# Tuning an antibody Fv against a Marinimicrobia deaminase

The starting design was an antibody Fv that sat across helices and adjoining loops of the reactive intermediate/imine deaminase from a Marinimicrobia bacterium.

Target sequence: MPKEVHHPAGSHVAGPYSPAVSAGDLVFTAGQVPLDPETGKLVEGDFKTRVRQTLDNLSNLLQSAGSSMDQAVKVTVYLTDLSRFAEINKVFSDYFPKEPPARSAVQVSKLPLDADIEIECIAVRKK

Starting Fv: VH: EVQLVESGGGLVQPGGSLRLSCAASGFTFRVFAMHWVRQAPGKGLEWVAVIRAEFGVTAYADSVKGRFTISADTSKNTAYLQMNSLRAEDTAVYYCARGRIYIRSPLKYWGQGTLVTVSS VL: DIQMTQSPSSLSASVGDRVTITCRASQDISDELAWYQQKPGKAPKLLIYSASSLQSGVPSRFSGSGSGTDFTLTISSLQPEDFATYYCQQYDDLPLTFGQGTKVEIK

Modelled complex:
């Protein structure tokens, strides 16, 4: 399967990786953190606000790769505090209101930029 | 540059019908939630309806349920508000607005508004 | 439905004054509150989202604070162009609801 790399304009890449890569019908995203695309810094506010920003960043990336949130098949959520799991569910019901993707959620000790959440996704590409 | 342009307002008798249009550009229309918000003359803002075309999700204010239908034509990047059984209290400027991709969001982009007058 | 109560309903102030407008929600809405400015004959303009986050292009004299049920919009030094009506809006749940508005008049 041919590999395609996707670099959306204005993406924040802090190392030797691609924001998204497709292989055949599948798109694989790099982990998204709650960066404000206008400032390049993590958004402030409560945890739900950071989850929403992270999912917005994911949606934007999927669109640039020829996919969308309704075509997500797997989402992996990395948290520094799993006790906040219920807050994720409320936000996810907004972002995936029908036929939600498969999901894993796992607690980790530390995330890039000292973020408290990171989300990566596998989606089906439209073609 | 996001742009929203409402059209279709006018004078209509009580019990009548009217269809409003919101032509959108500058973003991936299918992905974002599109809202209608109205403002009666001299009054505050009242949310009316939302559609998220990507998932086929709609919701309505109780004051308009059963009478108004929100829809979208993604091939034309246009949202619609079909208003039936109009009443005098539906008289307002109707704005379309775009929030984030989810339906419970702040409303960053607004059209200019279109006036609907319901008068006998 | 979540009721949003703004105070005051109107106020008069001079250029340079600090202006404070409050908004109270009938239940906990976390930080899911926005503030809008509306001038006569114009659509509302988003000023603040997430209770305290300043929208791009909005002057820094505007600030927001609060969480839960009590929220405040502050204009640190009122300017002539700030003469308008201000609305708060919650987006924690549907229906989205707005406060009744606060008209700011310049003396």
């Amino acid at each position: 399967m041919p590999k395609e790399v996707h670099h959306p304009a204005g993406s924040h890449v802090a190392g030797p990786y691609s924001p998204a890569v497709s292989a055949g019908d599948l798109v694989f995203t790099a982990g998204q953190v709650p960066l404000d695309p206008e400032t390049g810094k993590l958004v402030e506010g409560d945890f739900k606000t950071r989850v929403r920003q992270t999912l917005d960043n994911l949606s934007n990336l999927l669109q640039s790769a020829g996919s969308s949130m309704d075509q997500a098949v797997k989402v992996t959520v990395y948290l520094t505090d799993l006790s906040r799991f219920a807050e994720i569910n409320k936000v996810f019901s907004d972002y995936f209101p029908k036929e939600p993707p498969a999901r894993s959620a796992v607690q980790v000790s530390k995330l890039p930029l000292d973020a408290d959440i990171e989300i990566e996704c596998i989606a089906v590409r439209k073609k | 540059e996001v742009q929203l342009v409402e059209s279709g307002g006018g004078l209509v008798q009580p019990g009548g019908s009217l269809r409003l249009s919101c032509a959108a550009s500058g973003f991936t229309f299918r992905v974002f939630a599109m809202h209608w918000v109205r403002q009666a003359p001299g009054k505050g803002l009242e949310w009316v309806a939302v559609i998220r075309a990507e998932f086929g999700v709609t919701a309505y204010a109780d004051s308009v349920k059963g009478r108004f239908t929100i829809s979208a034509d993604t091939s034309k990047n246009t949202a619609y508000l079909q208003m039936n059984s109009l009443r005098a209290e539906d008289t307002a400027v109707y704005y379309c607005a775009r929030g984030r991709i989810y339906i419970r969001s702040p409303l960053k982009y607004w059209g200019q508004g279109t006036l609907v007058t319901v008068s006998s | 439905d979540i009721q949003m109560t703004q105070s005051p309903s109107s106020l008069s102030a001079s250029v340079g004054d600090r202006v404070t407008i409050t908004c109270r929600a009938s239940q906990d809405i976390s930080d899911e509150l926005a503030w809008y400015q509306q001038k006569p004959g114009k659509a509302p303009k988003l000023l603040i989202y997430s209770a305290s986050s300043l929208q791009s292009g909005v002057p820094s004299r505007f600030s927001g604070s609060g969480s839960g049920t009590d929220f405040t919009l502050t204009i640190s030094s009122l300017q002539p162009e700030d003469f308008a009506t201000y609305y708060c809006q919650q987006y924690d749940d549907l229906p989205l609801t707005f406060g009744q508005g606060t008209k700011v008049e310049i003396k």

HC and LC mark the binder's heavy and light chains, each numbered sequentially rather than by an antibody scheme; residues without either label belong to the target. Every structure and binding outcome here was computed, and nothing was measured.

CDR-H2 lay against Met69, Asp70 and the stretch from Asp94 to Lys98, with CDR-H1 alongside at Gln63 and Ser68. CDR-H3 reached the helical residues Arg52, Asp56, Asp94 and Tyr95, while the light chain met Asp46, Lys48, Arg52 and Lys90. Each mutant was built on and compared with the reference, meaning the best design up to that point.

## 1. LC p.Asp31Asn

LC Asp31 in CDR-L1 hydrogen-bonded to Thr49 and pressed against the similarly charged Asp46. With asparagine, predicted binding was improved, and this mutant became the reference. The amide hydrogen-bonded to Asp46 instead, so trading repulsion for a polar contact probably outweighed the loss of the Thr49 bond.

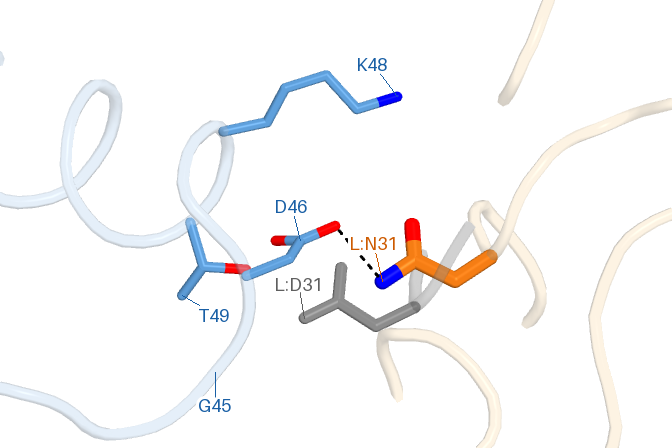
LC p.Asp31Asn, with the old side chain gray, the new one orange, and target residues including Asp46, Lys48 and Thr49 blue. Only one of the repeated predictions is pictured each time, with dashes for its possible hydrogen bonds; the text counts only contacts that most of the models share.

## 2. HC p.Ile101Lys

HC Ile101 in CDR-H3 rested on Tyr95. The modelled interface improved with lysine, which was carried forward. It lay along Ser59 and hydrogen-bonded to Asn60 and the Asp56 backbone, although HC Arg100 lost its salt bridge to Asp56. A long, amine-tipped side chain apparently suited the acceptors on this helix.

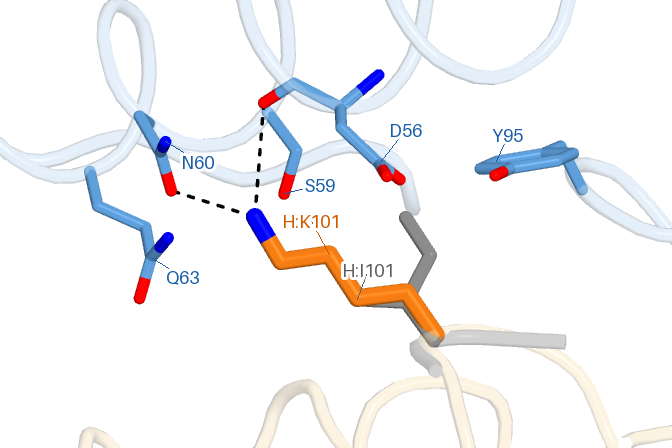
HC p.Ile101Lys with Asp56, Ser59, Asn60 and Tyr95.

## 3. LC p.Leu94Phe

LC Leu94 in CDR-L3 had no lasting contact with the target. Phenylalanine reduced predicted binding, so leucine stayed. The ring found no partner either, and HC Thr28 slipped off Gln63, but the contacts offered no clear explanation.

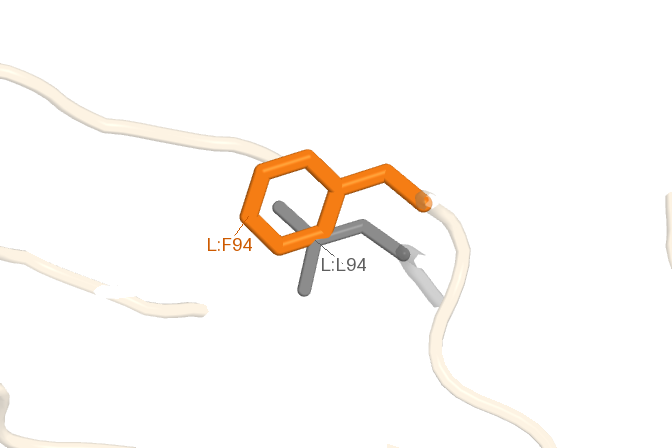
LC p.Leu94Phe, with no target residue near enough to draw.

## 4. HC p.Arg104His

HC Arg104 in CDR-H3 formed a salt bridge with Asp94 while lying near the positive Lys90. Predicted binding was sharply reduced, and the mutant was dropped. It could not be placed reliably on the target. In this background, a shorter, mostly neutral histidine may have been unable to make up for the salt bridge.

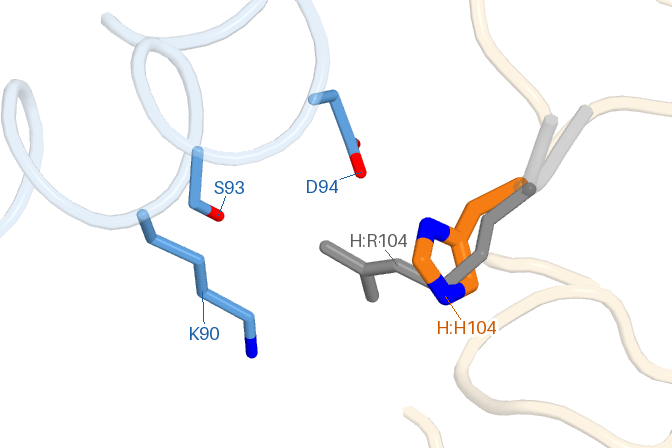
HC p.Arg104His beside Lys90, Ser93 and Asp94.

## 5. HC p.Ile103Leu

HC Ile103 sat in CDR-H3 without consistently touching the target. Leucine improved the modelled interface and joined the reference. It made no persistent contact either, leaving the gain unexplained, though removing a beta-branched side chain might have eased the loop's conformation.

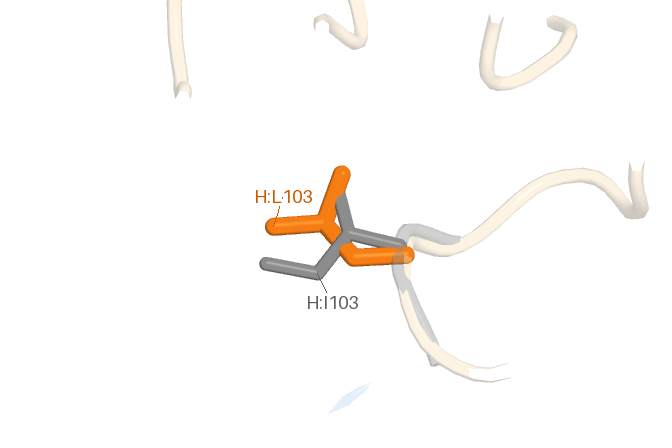
HC p.Ile103Leu, with no target residue within drawing range.

## 6. LC p.Ser30Asp

In the reference, LC Ser30 of CDR-L1 hydrogen-bonded to Lys48. Predicted binding was essentially unchanged by aspartate, and serine was retained. The new acid formed a salt bridge with Lys48, while heavy-chain contacts grew around Ser93 and Asp94 and thinned at Gln63, Ser68 and Tyr95. These shifts may have cancelled out.

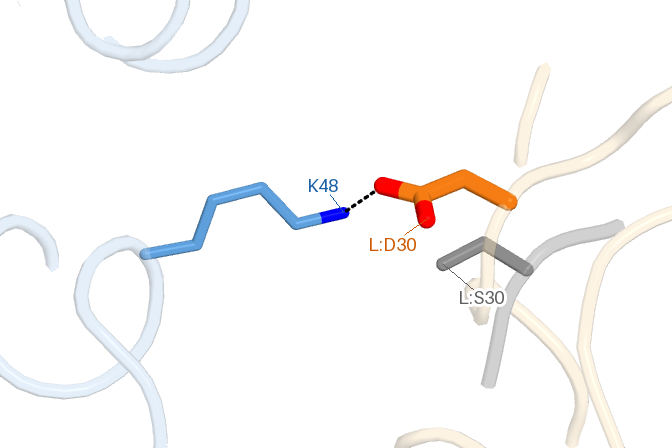
LC p.Ser30Asp next to Lys48.

## 7. LC p.Leu96Phe

LC Leu96 in CDR-L3 had no regular partner on the target. The modelled interface was about as good with phenylalanine, so the reference stood. The ring did not engage the target, and indirect gains at Ser93, Asp94 and Lys98 perhaps balanced losses at Gln63 and Tyr95.

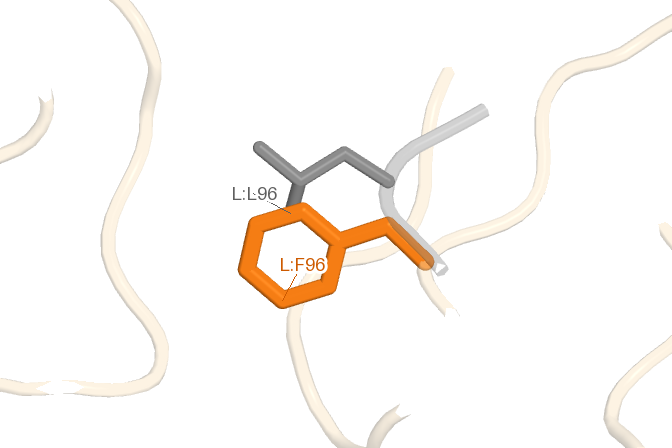
LC p.Leu96Phe, with no target residue close enough to show.

## 8. HC p.Arg30Tyr

HC Arg30 in CDR-H1 hydrogen-bonded to Ser68 and paired with Asp70, close to the positive Lys126. The modelled interface deteriorated, and arginine was kept. Tyrosine leaned on Lys126 and hydrogen-bonded to it, which seemingly did not repay the loss of the Ser68 bond and Asp70 salt bridge.

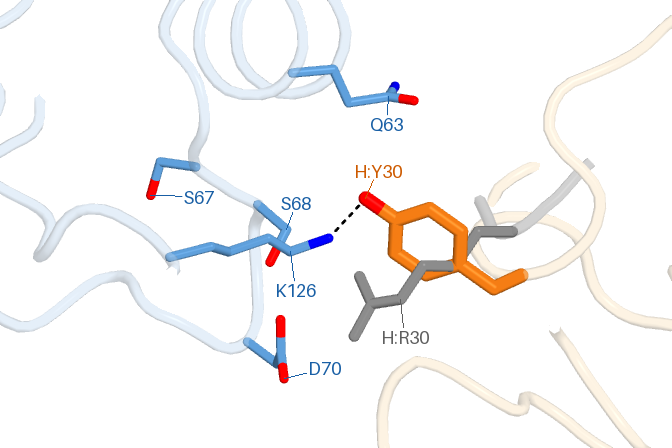
HC p.Arg30Tyr among Ser68, Asp70 and Lys126.

## 9. HC p.Arg52His

HC Arg52 in CDR-H2 lay against Tyr95 and hydrogen-bonded to the backbone of Asp94 and Tyr95. Histidine greatly reduced predicted binding and was discarded. No dependable binding arrangement emerged, plausibly because histidine lacked the reach to donate to those carbonyls.

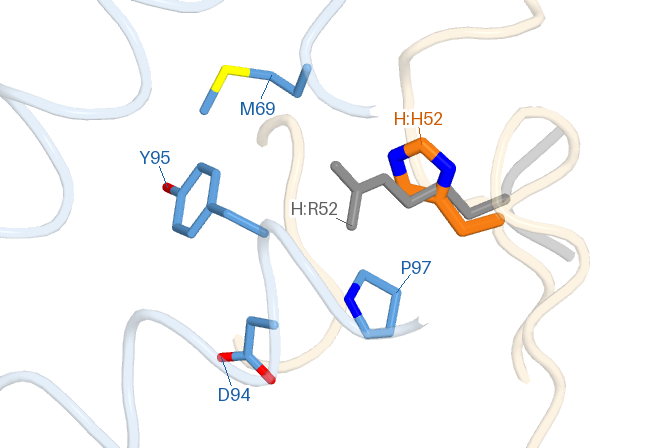
HC p.Arg52His with Met69, Asp94, Tyr95 and Pro97.

## 10. HC p.Arg100Gly

The only notable interaction of HC Arg100 in CDR-H3 was its proximity to the target's like-charged Arg52. With glycine, the modelled interface deteriorated severely, leaving the reference in place. The Fv's position became uncertain, which the contacts did not explain. Glycine may have made the loop too flexible.

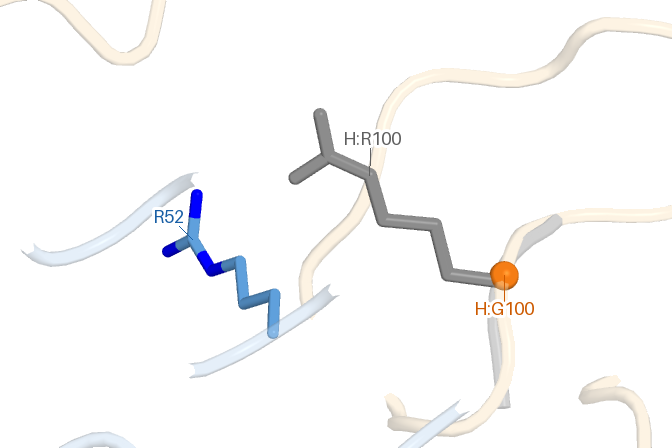
HC p.Arg100Gly overlaid on the reference pose, near the target's Arg52.

## 11. HC p.Arg104Tyr

HC Arg104 still paired with Asp94, near the target's Arg52 and Lys90. Predicted binding was strongly reduced by tyrosine, which was not kept. The complex was too uncertain to interpret, but removing the salt bridge without any compensation was a possible cause.

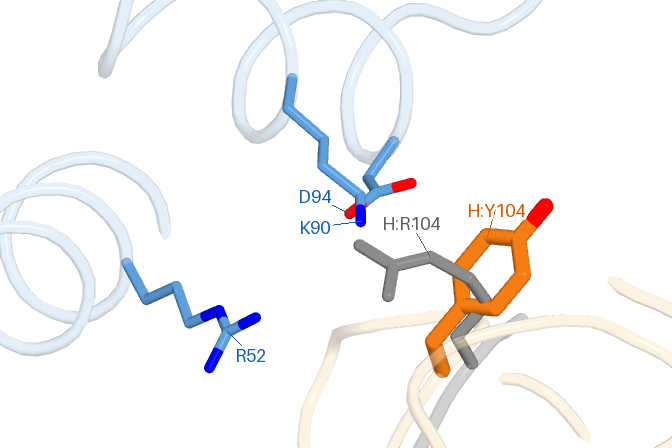
HC p.Arg104Tyr superimposed on the reference pose, with the target's Arg52, Lys90 and Asp94.

## 12. HC p.Arg52Ser

This substitution put a small hydroxyl side chain where HC Arg52 had gripped the Asp94 and Tyr95 backbone. The modelled interface deteriorated markedly, so arginine remained. Serine made no stable contact, and HC Glu54 lost its packing against Ser68 and Met69. Gains around Lys90, Ser93 and Asp94 did not compensate, suggesting that the long arginine anchored CDR-H2.

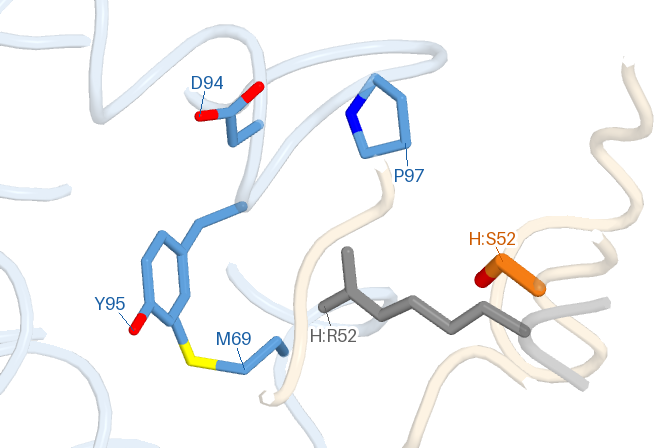
HC p.Arg52Ser with Met69, Asp94, Tyr95 and Pro97.

## 13. HC p.Glu54Tyr

HC Glu54 in CDR-H2 nestled against Ser68, Met69 and the like-charged Asp70, hydrogen-bonding to the Met69 backbone. Predicted binding was heavily reduced, and the mutant was set aside. It had no trustworthy placement. The carboxylate's fit against the backbone probably mattered more than its repulsion from Asp70, and the ring may have been too bulky.

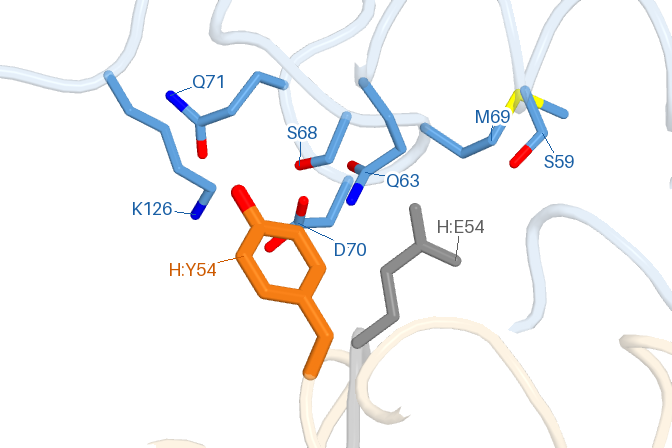
HC p.Glu54Tyr laid onto the reference pose, near Ser68, Met69 and Asp70.

## 14. HC p.Lys101Tyr

HC Lys101 touched Asp56 and hydrogen-bonded to its backbone and to Asn60. Tyrosine made the modelled interface deteriorate drastically, so lysine stayed. No convincing pose was found. Together with the isoleucine comparison, this suggested a preference for a flexible, positive donor over hydrophobic or aromatic bulk.

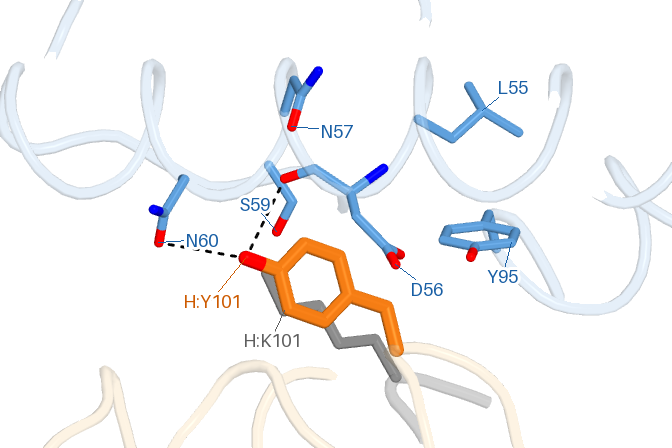
HC p.Lys101Tyr beside Asp56, Ser59, Asn60 and Tyr95.

## 15. HC p.Phe55Thr

HC Phe55 in CDR-H2 sat among Met69, Asp70, Phe96 and Pro97, its backbone bonded to Lys98. Predicted binding was greatly reduced with threonine, and the reference held. The model settled on no reliable orientation, presumably because a small polar residue could not replace the ring's packing between the target loops.

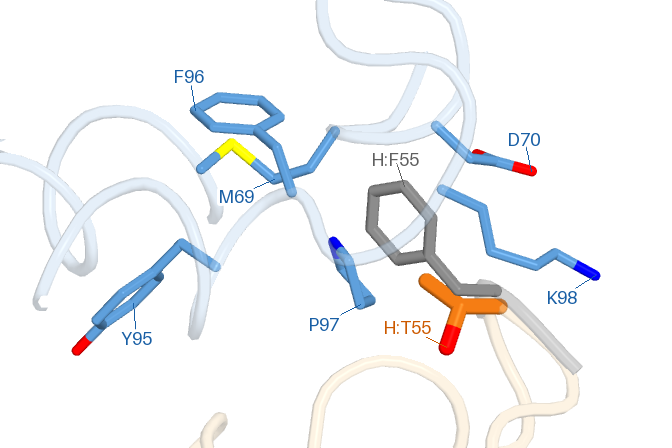
HC p.Phe55Thr overlaid on the reference pose, with Met69, Asp70, Phe96, Pro97 and Lys98.

## 16. HC p.Arg104His + LC p.Ser30Glu

HC Arg104 bridged to Asp94 near the target's positive Arg52 and Lys90, while LC Ser30 hydrogen-bonded to Lys48. Replacing both improved predicted binding and gave a new reference. HC His104 rested on Asp94 and hydrogen-bonded to it without the like-charge crowding, and LC Glu30 formed a salt bridge with Lys48.

Histidine alone had fared very poorly in mutant 4, so its effect evidently depended on context. The light-chain salt bridge may have supported it, but HC Leu103 had also arrived since then, and neither substitution could be credited separately.

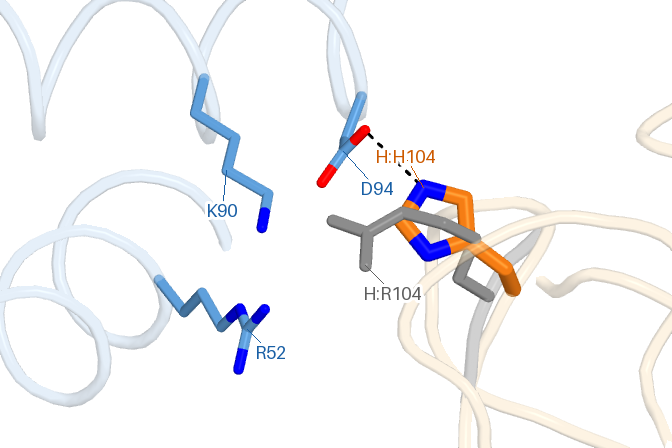
HC p.Arg104His with the target's Arg52, Lys90 and Asp94.

## 17. HC p.Arg52Asp + LC p.Glu32Thr

HC Arg52 held the Asp94 and Tyr95 backbone, and LC Glu32 in CDR-L1 formed salt bridges with the target's Lys48 and Arg52. The modelled interface deteriorated steeply, and neither substitution was kept. No well-defined complex resulted. Aspartate would be a poor partner for carbonyls, and threonine could not form salt bridges, but their separate costs remained unknown.

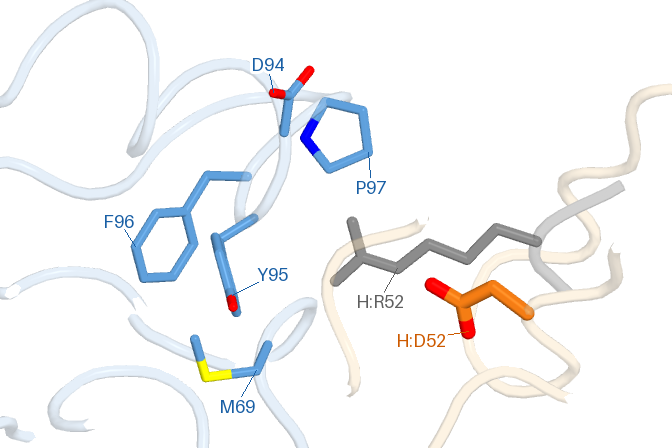
HC p.Arg52Asp near Met69, Asp94, Tyr95 and Pro97.

## The resulting design

Mutant 16 was the best overall, with predicted binding greatly improved over the start and a confidently modelled interface. It carried HC p.Ile101Lys + HC p.Ile103Leu + HC p.Arg104His + LC p.Ser30Glu + LC p.Asp31Asn.

Final Fv: VH: EVQLVESGGGLVQPGGSLRLSCAASGFTFRVFAMHWVRQAPGKGLEWVAVIRAEFGVTAYADSVKGRFTISADTSKNTAYLQMNSLRAEDTAVYYCARGRKYLHSPLKYWGQGTLVTVSS VL: DIQMTQSPSSLSASVGDRVTITCRASQDIENELAWYQQKPGKAPKLLIYSASSLQSGVPSRFSGSGSGTDFTLTISSLQPEDFATYYCQQYDDLPLTFGQGTKVEIK

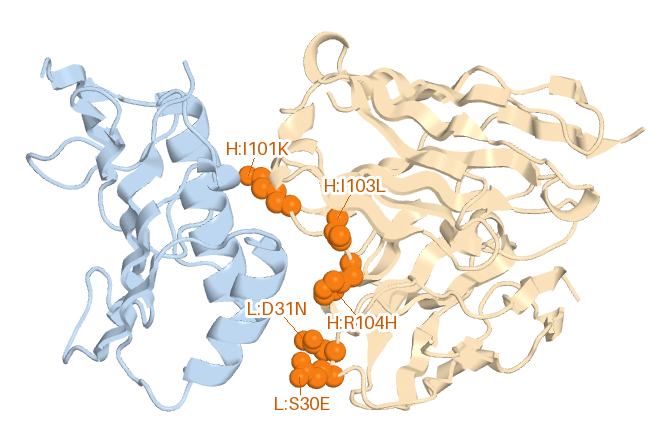
The whole final complex, with the target pale blue, the binder pale orange and side chains that differ from the start as orange spheres.

## What this target wanted

The predictions favored a CDR-H2 anchor built from a long donor at HC Arg52 for the Asp94 and Tyr95 backbone, an acceptor at HC Glu54 for the Met69 backbone, and an aromatic ring at HC Phe55 between Met69 and Pro97. They also favored positive side chains at HC Arg30, facing Asp70, and HC Lys101, reaching Asp56 and Asn60. HC Tyr102 packed against Asp94 and Tyr95 but was never varied. HC position 104 called for a partner for Asp94, with histidine serving only in the design that also had LC Glu30 and HC Leu103.

On the light chain, the preferred model set acids against the target's Lys48, Arg52 and Lys90, and a neutral amide beside Asp46. The predictions argued against shrinking HC Arg52 or HC Phe55, placing glycine at HC position 100, or swapping charged heavy-chain contacts for tyrosine, even where a like charge sat nearby. Extra aromatic bulk at CDR-L3 positions that missed the target brought no predicted benefit.